# A minibinder on the sheet of limonene-1,2-epoxide hydrolase

The starting design is a helical minibinder of 67 residues that lies across the β-sheet of a bacterial limonene-1,2-epoxide hydrolase.

Target: MTRPVDPDQIVRDFSAAWGRADLDYIMDAFAEDAVYHNMPMQPLEGKVAIRAGIEAFLKQSPGGIDFEIVNQVSAGSLVMNERVDTFENEGSKTAAAVAGFFEIDAEGKIKIWRDYFDMGAFQAS

Starting design: MEEVSKETVDKMKRLASKMLRKVFRSIGKDDVFEFFKERLSKLENAEEIREFLKEDPREWLRERERQ

This is the structural model for those sequences.
């Protein structure tokens, strides 16, 4: 018996897993054909590419990446949020303002995830 | 029929505007951001906003610059 899908909560739980560096939880949250797109970069298509990308992020920030959700809204399968993500950059903590877009499928998996952030802020600091 | 309140649609528009601002204003493309913001302001429901956001704004920028 399938439980009701709650996209808002799914994204909140997913975000918390990043703070724990819980790679297994993070990877299980994606659909097999998911697309993870950090908008300044090329999209990562499918769980193999996504895992490789996330492993690289967590290797650089082994204590995890703290997603502080400032605002979140959902409508049907769509979730949008505004976050402050804190991660290690060259041995010190860096906080980045990020806006996120998520599409959750009928099985409760993330099918599309896009993060929008200002690459100039990373480069200018 | 999906019932999404006007308040929710307005919140989605505000977040979408912040998304576009992050992409375009940091690289000096204020006129492109204002164009996207104008298009965004005319959307009336969550489905239209969802479809608008599925577009890759950087691909749209490349197309605009070729014109």
């Amino acid at each position: 018996m399938t439980r009701p899908v709650d996209p808002d909560q799914i994204v909140r739980d997913f975000s918390a897993a990043w703070g724990r560096a819980d790679l297994d939880y993070i990877m299980d949250a994606f659909a097999e054909d998911a697309v993870y797109h950090n908008m300044p970069m090329q999209p990562l298509e499918g769980k193999v590419a996504i895992r490789a990308g996330i492993e690289a992020f967590l290797k650089q920030s082994p204590g995890g990446i703290d997603f502080e959700i400032v605002n979140q809204v959902s409508a049907g399968s769509l979730v949008m949020n505004e976050r402050v993500d804190t991660f290690e950059n060259e041995g010190s903590k860096t906080a980045a303002a990020v806006a996120g877009f998520f599409e959750i499928d009928a099985e409760g998996k993330i099918k599309i995830w896009r993060d929008y952030f200002d690459m100039g802020a990373f480069q200018a600091s | 029929m999906e019932e999404v309140s006007k308040e929710t649609v307005d919140k989605m528009k505000r977040l979408a505007s912040k998304m576009l601002r992050k992409v375009f204003r940091s690289i000096g493309k204020d006129d492109v951001f204002e164009f996207f913001k104008e298009r965004l302001s005319k959307l009336e429901n969550a489905e239209e906003i969802r479809e608008f956001l599925k577009e890759d704004p950087r691909e749209w920028l490349r197309e605009r610059e070729r014109q």

The binder's helix 1 lays M12, L15 and M19 over a largely nonpolar patch around the target's M80, pairs K18 with the target's E82, and brings K22 and V23 against its Y116. From helix 3, R50 forms a salt bridge with the target's E103, while L53 covers its M80 and F101. The backbone of binder residues 53 to 55 hydrogen-bonds to the target's R114.

All structures and binding outcomes here come from computation, and none has been measured. Each mutant carries replacements in the binder and is compared with the incumbent, the best design up to that point.

## Helices 1 and 3 against the strands

L15I with K22F is predicted to stabilize the complex, and this mutant becomes the incumbent. I15 keeps leucine's contacts with the target's M80 and N81 and adds E82. F22 retains lysine's hold on the target's A99, Y116 and F117 and extends to A97 and D118. A ring plausibly covers these small alanines well, although either replacement could be responsible.

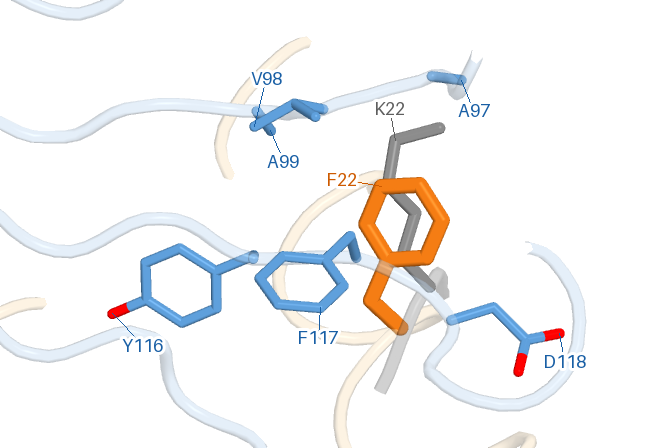
Binder replacement K22F near the target's A97, A99, Y116 and F117, with the old side chain gray, the new one orange and target residues blue. The close-ups each come from a single predicted structure, whose polar contacts are dashed; the description keeps to bonds found in a majority of the models.

With E2W and L53S, the modelled interface deteriorates. W2 settles against the target's G76, which glutamate only grazed. In helix 3, the small, polar S53 keeps the backbone hydrogen bond and the contact with the target's F101 but no longer reaches M80, a likely cost.

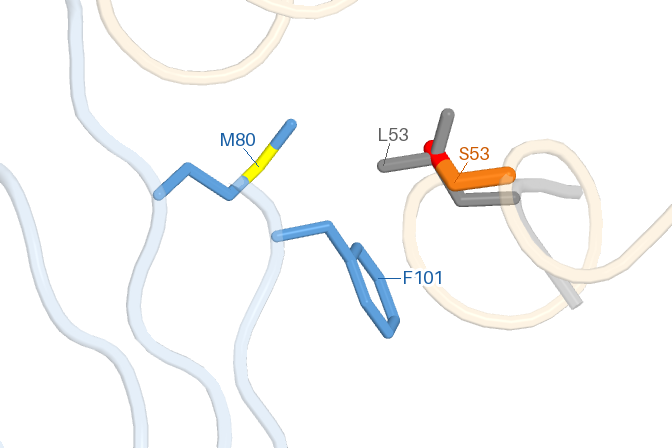
L53S beside the target's M80 and F101.

I15E and F22E together are predicted to weaken binding severely. No reliable placement emerges, so the new contacts are unknown. Both replacements put carboxylates where hydrophobic side chains lay, next to the target's acidic E82 and D118, which suggests charge repulsion and a penalty for shedding water.

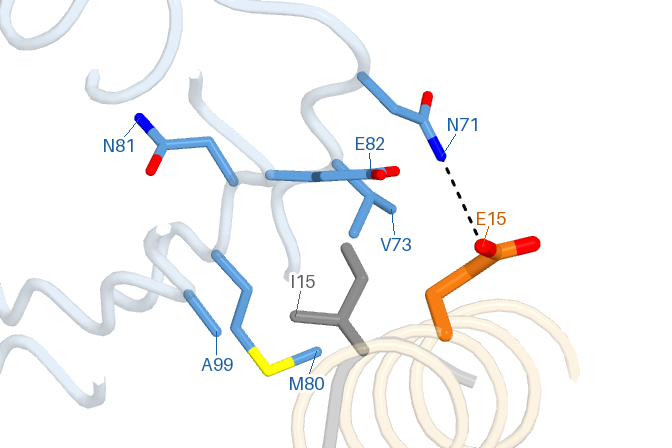
I15E with the target's M80, N81 and E82.

R14S leaves predicted binding about the same, and the incumbent stays. This helix 1 arginine has no persistent partner, and serine merely brushes the target's E82.

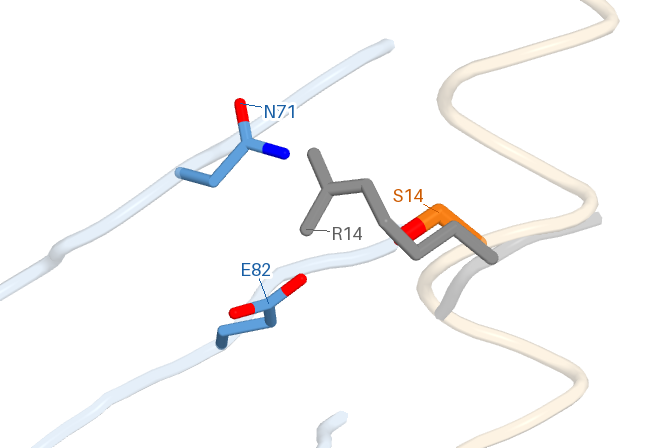
R14S near the target's N71 and E82.

The mutant combining I15L, F22M and L53P is predicted to destabilize the complex greatly. It has no dependable pose to inspect. L15 was accommodated in the starting design, so suspicion falls on the loss of the ring at 22 and on proline, which could distort helix 3 where its backbone meets the target's R114.

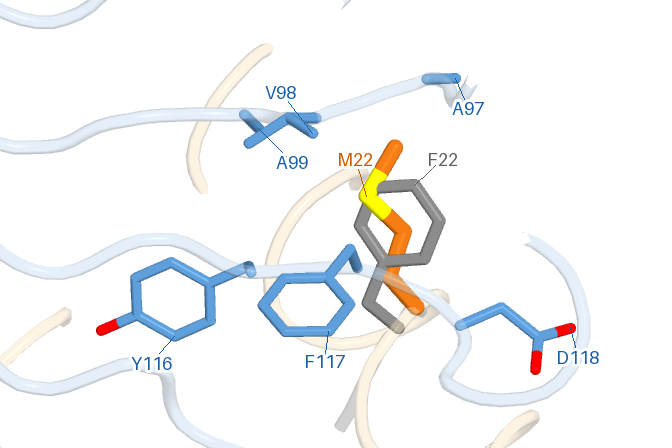
F22M with the target's A97, A99, Y116 and F117.

## The flanks of the hydrophobic patch

Predicted binding weakens with M12I and K18N. The shorter, branched I12 still touches the target's V73, L78 and M80 but misses A75, and N18 offers the target's E82 a neutral hydrogen bond in place of a salt bridge. Either loss could matter.

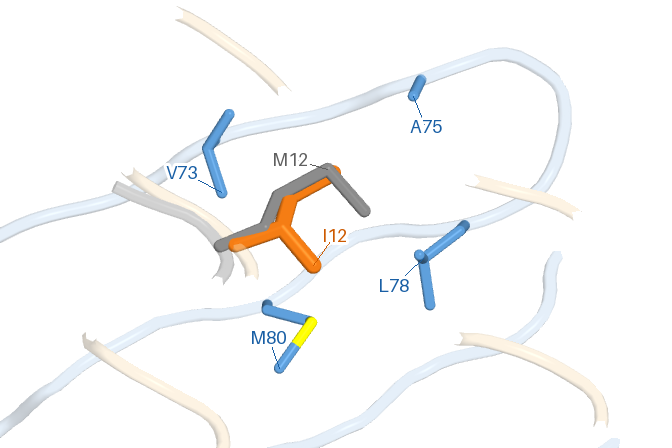
M12I among the target's V73, A75, L78 and M80.

A16M, R50Y and K54E are jointly predicted to destabilize the complex. M16 gains fuller contact with the target's M80 than alanine had. However, Y50 reduces the salt bridge with the target's E103 to a hydrogen bond, and E54 brings a negative charge close to that same glutamate. The poorer charge match probably outweighs the added packing.

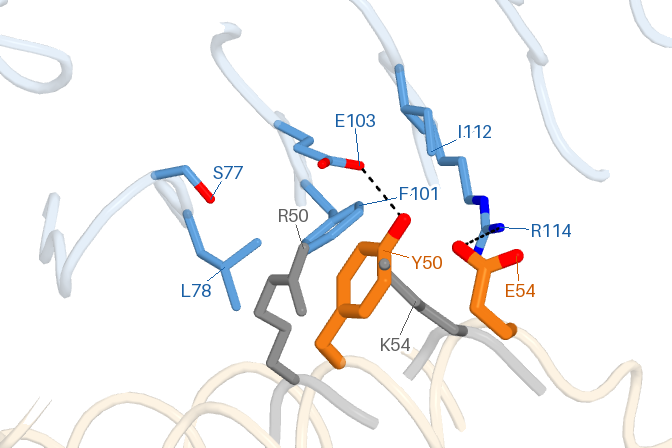
R50Y and K54E near the target's L78, E103 and R114.

R14T makes no appreciable difference to the modelled interface and is not kept. Like serine, threonine only skims the target's E82, so binder position 14 appears peripheral.

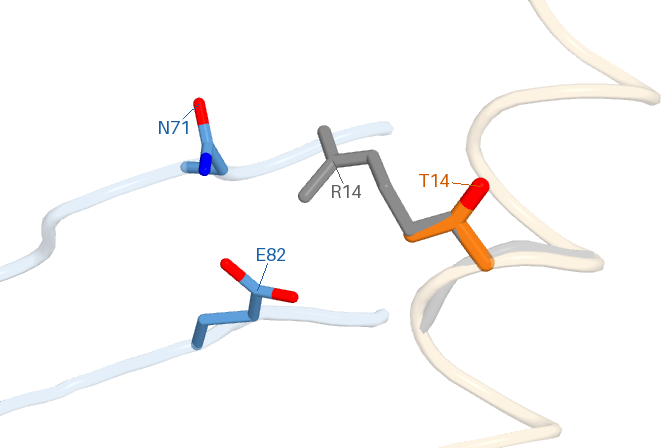
R14T beside the target's N71 and E82.

The modelled interface deteriorates sharply under E2A, M12S and R58H, and the binder's position becomes uncertain. Serine is too small to reproduce methionine's coverage of the target's V73, A75, L78 and M80, making it a plausible cause. The mutant also removes R58, which hydrogen-bonded from helix 4 to the backbone of the target's M39.

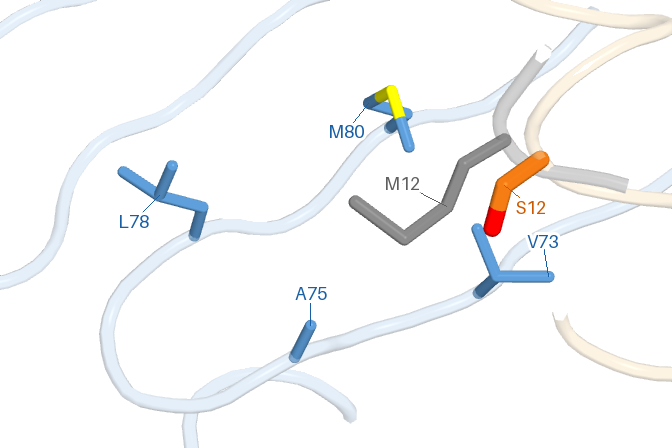
M12S with the target's V73, A75, L78 and M80.

## The loops and edges of the site

V23E with R25K is predicted to strengthen binding, giving a new incumbent. Both lie in helix 1. E23 keeps valine's contact with the target's Y116 and also reaches M39. K25 lies against the target's D118 and forms a salt bridge, whereas arginine scarcely met it. Better reach and charge pairing may both contribute.

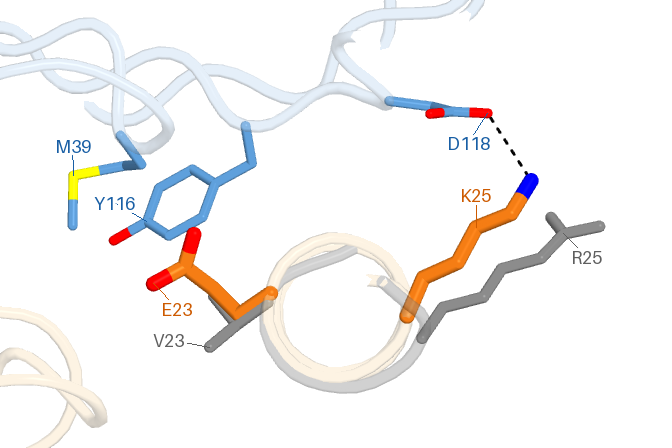
V23E and R25K beside the target's M39, Y116 and D118.

V32Y and R50V are predicted to destabilize the complex. Binder position 32, in helix 2, makes no lasting contact with either side chain. V50 touches the target's L78 and F101 but gives up arginine's hydrogen bond to S77 and salt bridge to E103. The binder's K54 takes over that bridge while losing its backbone bond to the target's R114, apparently a poor exchange.

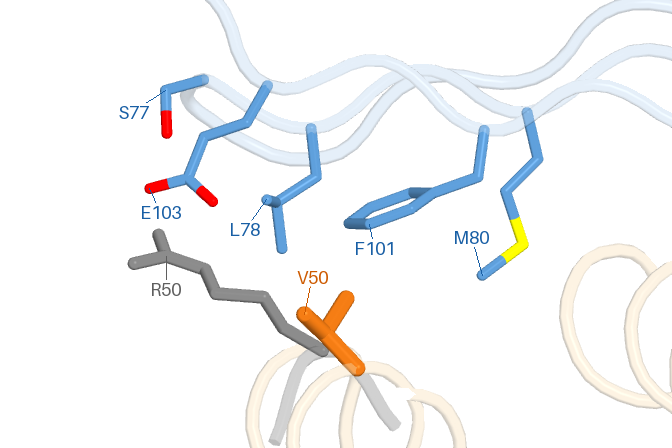
R50V near the target's S77, L78, F101 and E103.

For K11M, S26N and R58Y, the prediction is weaker binding. In helix 1, M11 adds the target's N71 to lysine's contact with V73, and N26 gains hydrogen bonds to the target backbone at F117 and M119. Against this, Y58 abandons the bond to the target's M39, and the binder's M12, F22 and K54 lose touch with V73, A99 and R114, respectively. Gains at the edge may come at the expense of the central fit.

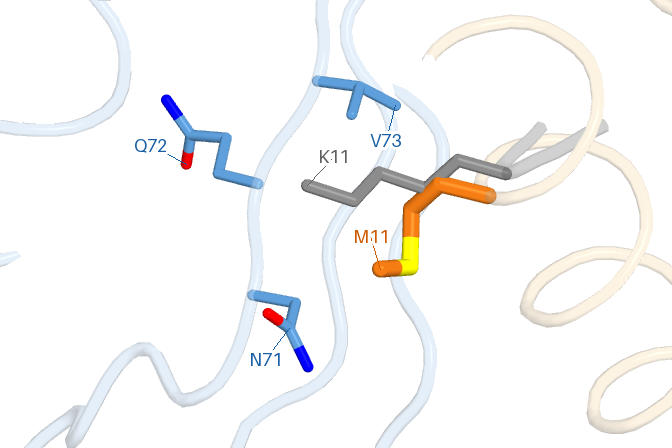
K11M beside the target's N71, Q72 and V73.

The modelled interface deteriorates with L53K and R58Y. K53 hydrogen-bonds to the target's Y116 and stays on F101 but leaves M80, as serine did. Y58 again finds no stable partner, and the binder's K25 loses its salt bridge to the target's D118. A charged residue at 53 seems ill suited to this nonpolar surface, though its effect is not isolated.

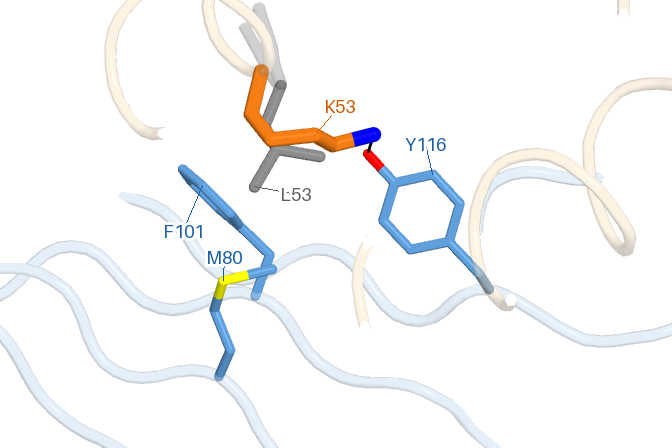
L53K with the target's M80, F101 and Y116.

Combining V9L, S26N and R58Y is predicted to weaken binding. Binder position 9 stays clear of the target. N26 repeats its bonds to the target backbone and Y58 again lets go of M39, while the binder's F22 and K54 once more disengage from the target's A99 and R114. The recurring pattern points to the shared S26N and R58Y without separating them.

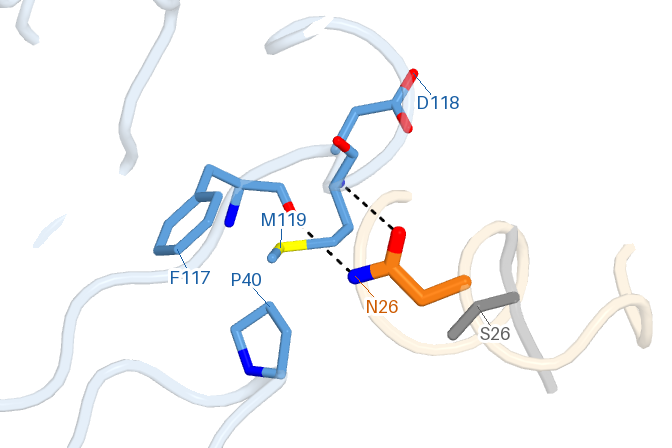
S26N near the target's F117, D118 and M119.

F22L paired with K25H is predicted to destabilize the complex. L22 keeps the target's Y116 and F117 but falls short of A97, A99 and D118. H25, shorter than lysine and usually neutral, makes only glancing contact with the target's D118. Reduced coverage and the missing salt bridge are both credible causes.

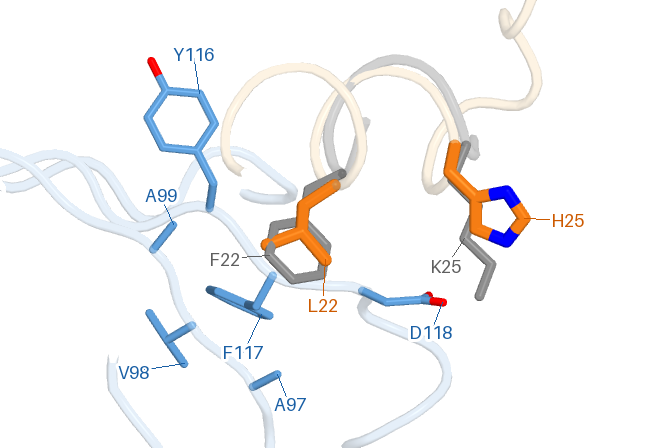
F22L and K25H with the target's A97, A99, Y116 and D118.

## The surface from M80 to Y116

The modelled interface improves with I15M, F22N and E23D, and all are carried into the new incumbent. The long, flexible M15 keeps isoleucine's contacts and stretches to the target's N71 and V73. N22 covers less than the ring did but hydrogen-bonds to the backbone of the target's Y116. D23 stays on Y116 and withdraws from the target's M39. Methionine's wider reach is an attractive explanation, but this mutant cannot establish it.

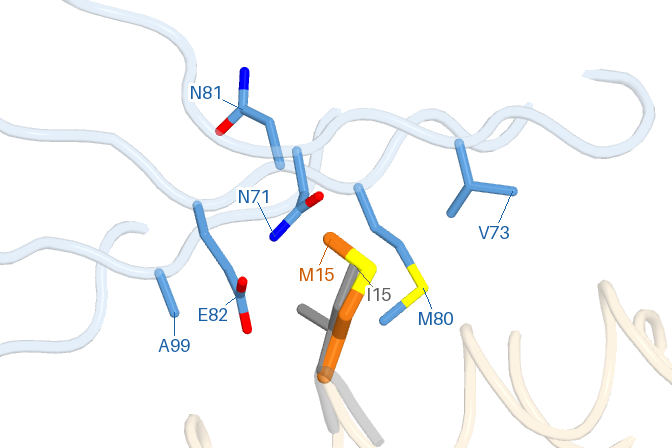
I15M among the target's N71, V73, M80 and E82.

M19R with A46G is predicted to weaken binding drastically, leaving no trustworthy pose. The binder's M19 sits centrally on the target's M80, A99, G100, F101 and Y116, where arginine would probably have to bury its charge. Position 46 has little target contact, but glycine could loosen helix 3.

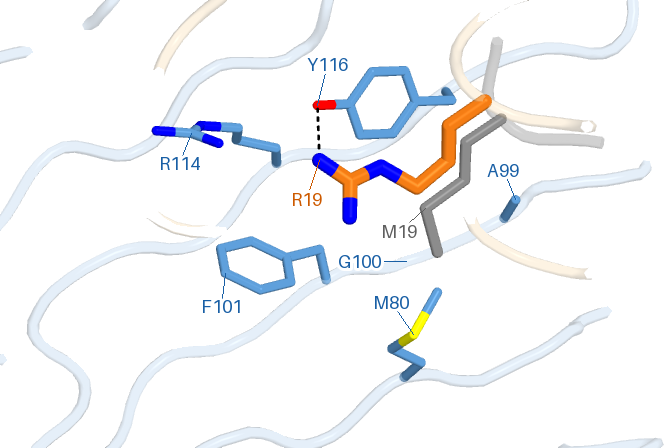
M19R with the target's M80, A99, G100, F101 and Y116.

R50E and L53Y are predicted to destabilize the complex markedly. E50 turns the salt bridge with the target's E103 into an encounter of like charges, the likeliest cause. The bulkier Y53 keeps the target's M80 and F101 and trades L78 for Y116, while the binder's E55 loses its backbone bond to the target's R114.

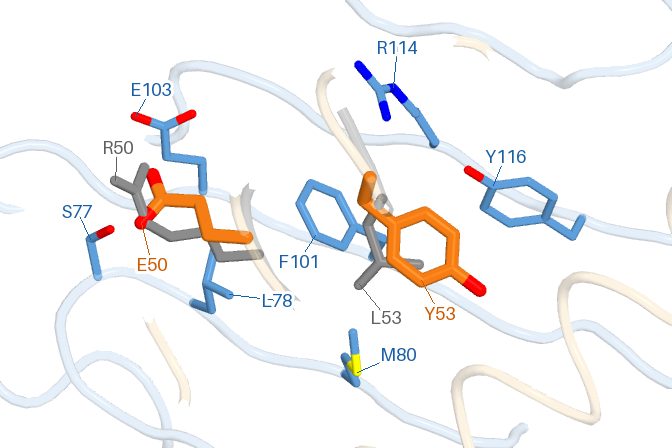
L53Y and R50E near the target's M80, F101, E103 and Y116.

N22F alone is predicted to strengthen binding, and the mutant becomes the incumbent. The ring forgoes asparagine's hydrogen bond but recovers the target's A97, A99 and D118 alongside Y116 and F117. Broad packing appears to be worth more here than that bond. By inference, the earlier gain that accompanied F22N came from M15, D23 or both.

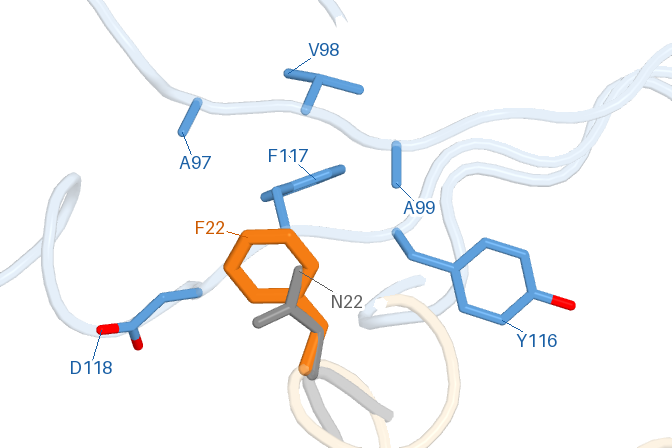
N22F with the target's A97, A99, Y116, F117 and D118.

## What the target wants

This last incumbent is the best design overall. It differs from the start by L15M, K22F, V23D and R25K, has a confidently modelled interface, and is predicted to bind far more strongly.

Final design: MEEVSKETVDKMKRMASKMLRFDFKSIGKDDVFEFFKERLSKLENAEEIREFLKEDPREWLRERERQ

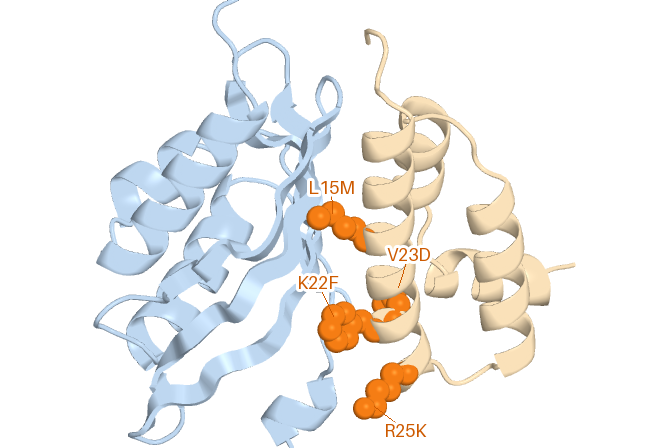
The final complex, with the target pale blue, the binder pale orange and side chains that differ from the start as orange spheres.

The predictions favor a hydrophobic stripe on the binder's helix 1, with flexible methionines at 12, 15 and 19 over the target's V73, M80 and F101, and phenylalanine at 22 across its A97, A99 and Y116. From helix 3, they favor leucine at 53 on the target's M80 and F101, with the neighboring backbone able to bond to R114. Only the preference for phenylalanine over asparagine at 22 is shown in isolation, and the rest is inferred from combined replacements and contacts.

Around this core, the favored designs match positive side chains to the target's acids: K18 to E82, K25 to D118 and R50 to E103. Binder position 23 accommodates an acid, and 14 tolerates small polar residues. The predictions argue against charges at binder positions 15 and 19, acids at 22, 50 and 54, small or polar residues at 12 and 53, proline at 53, and the pairing of N26 with Y58.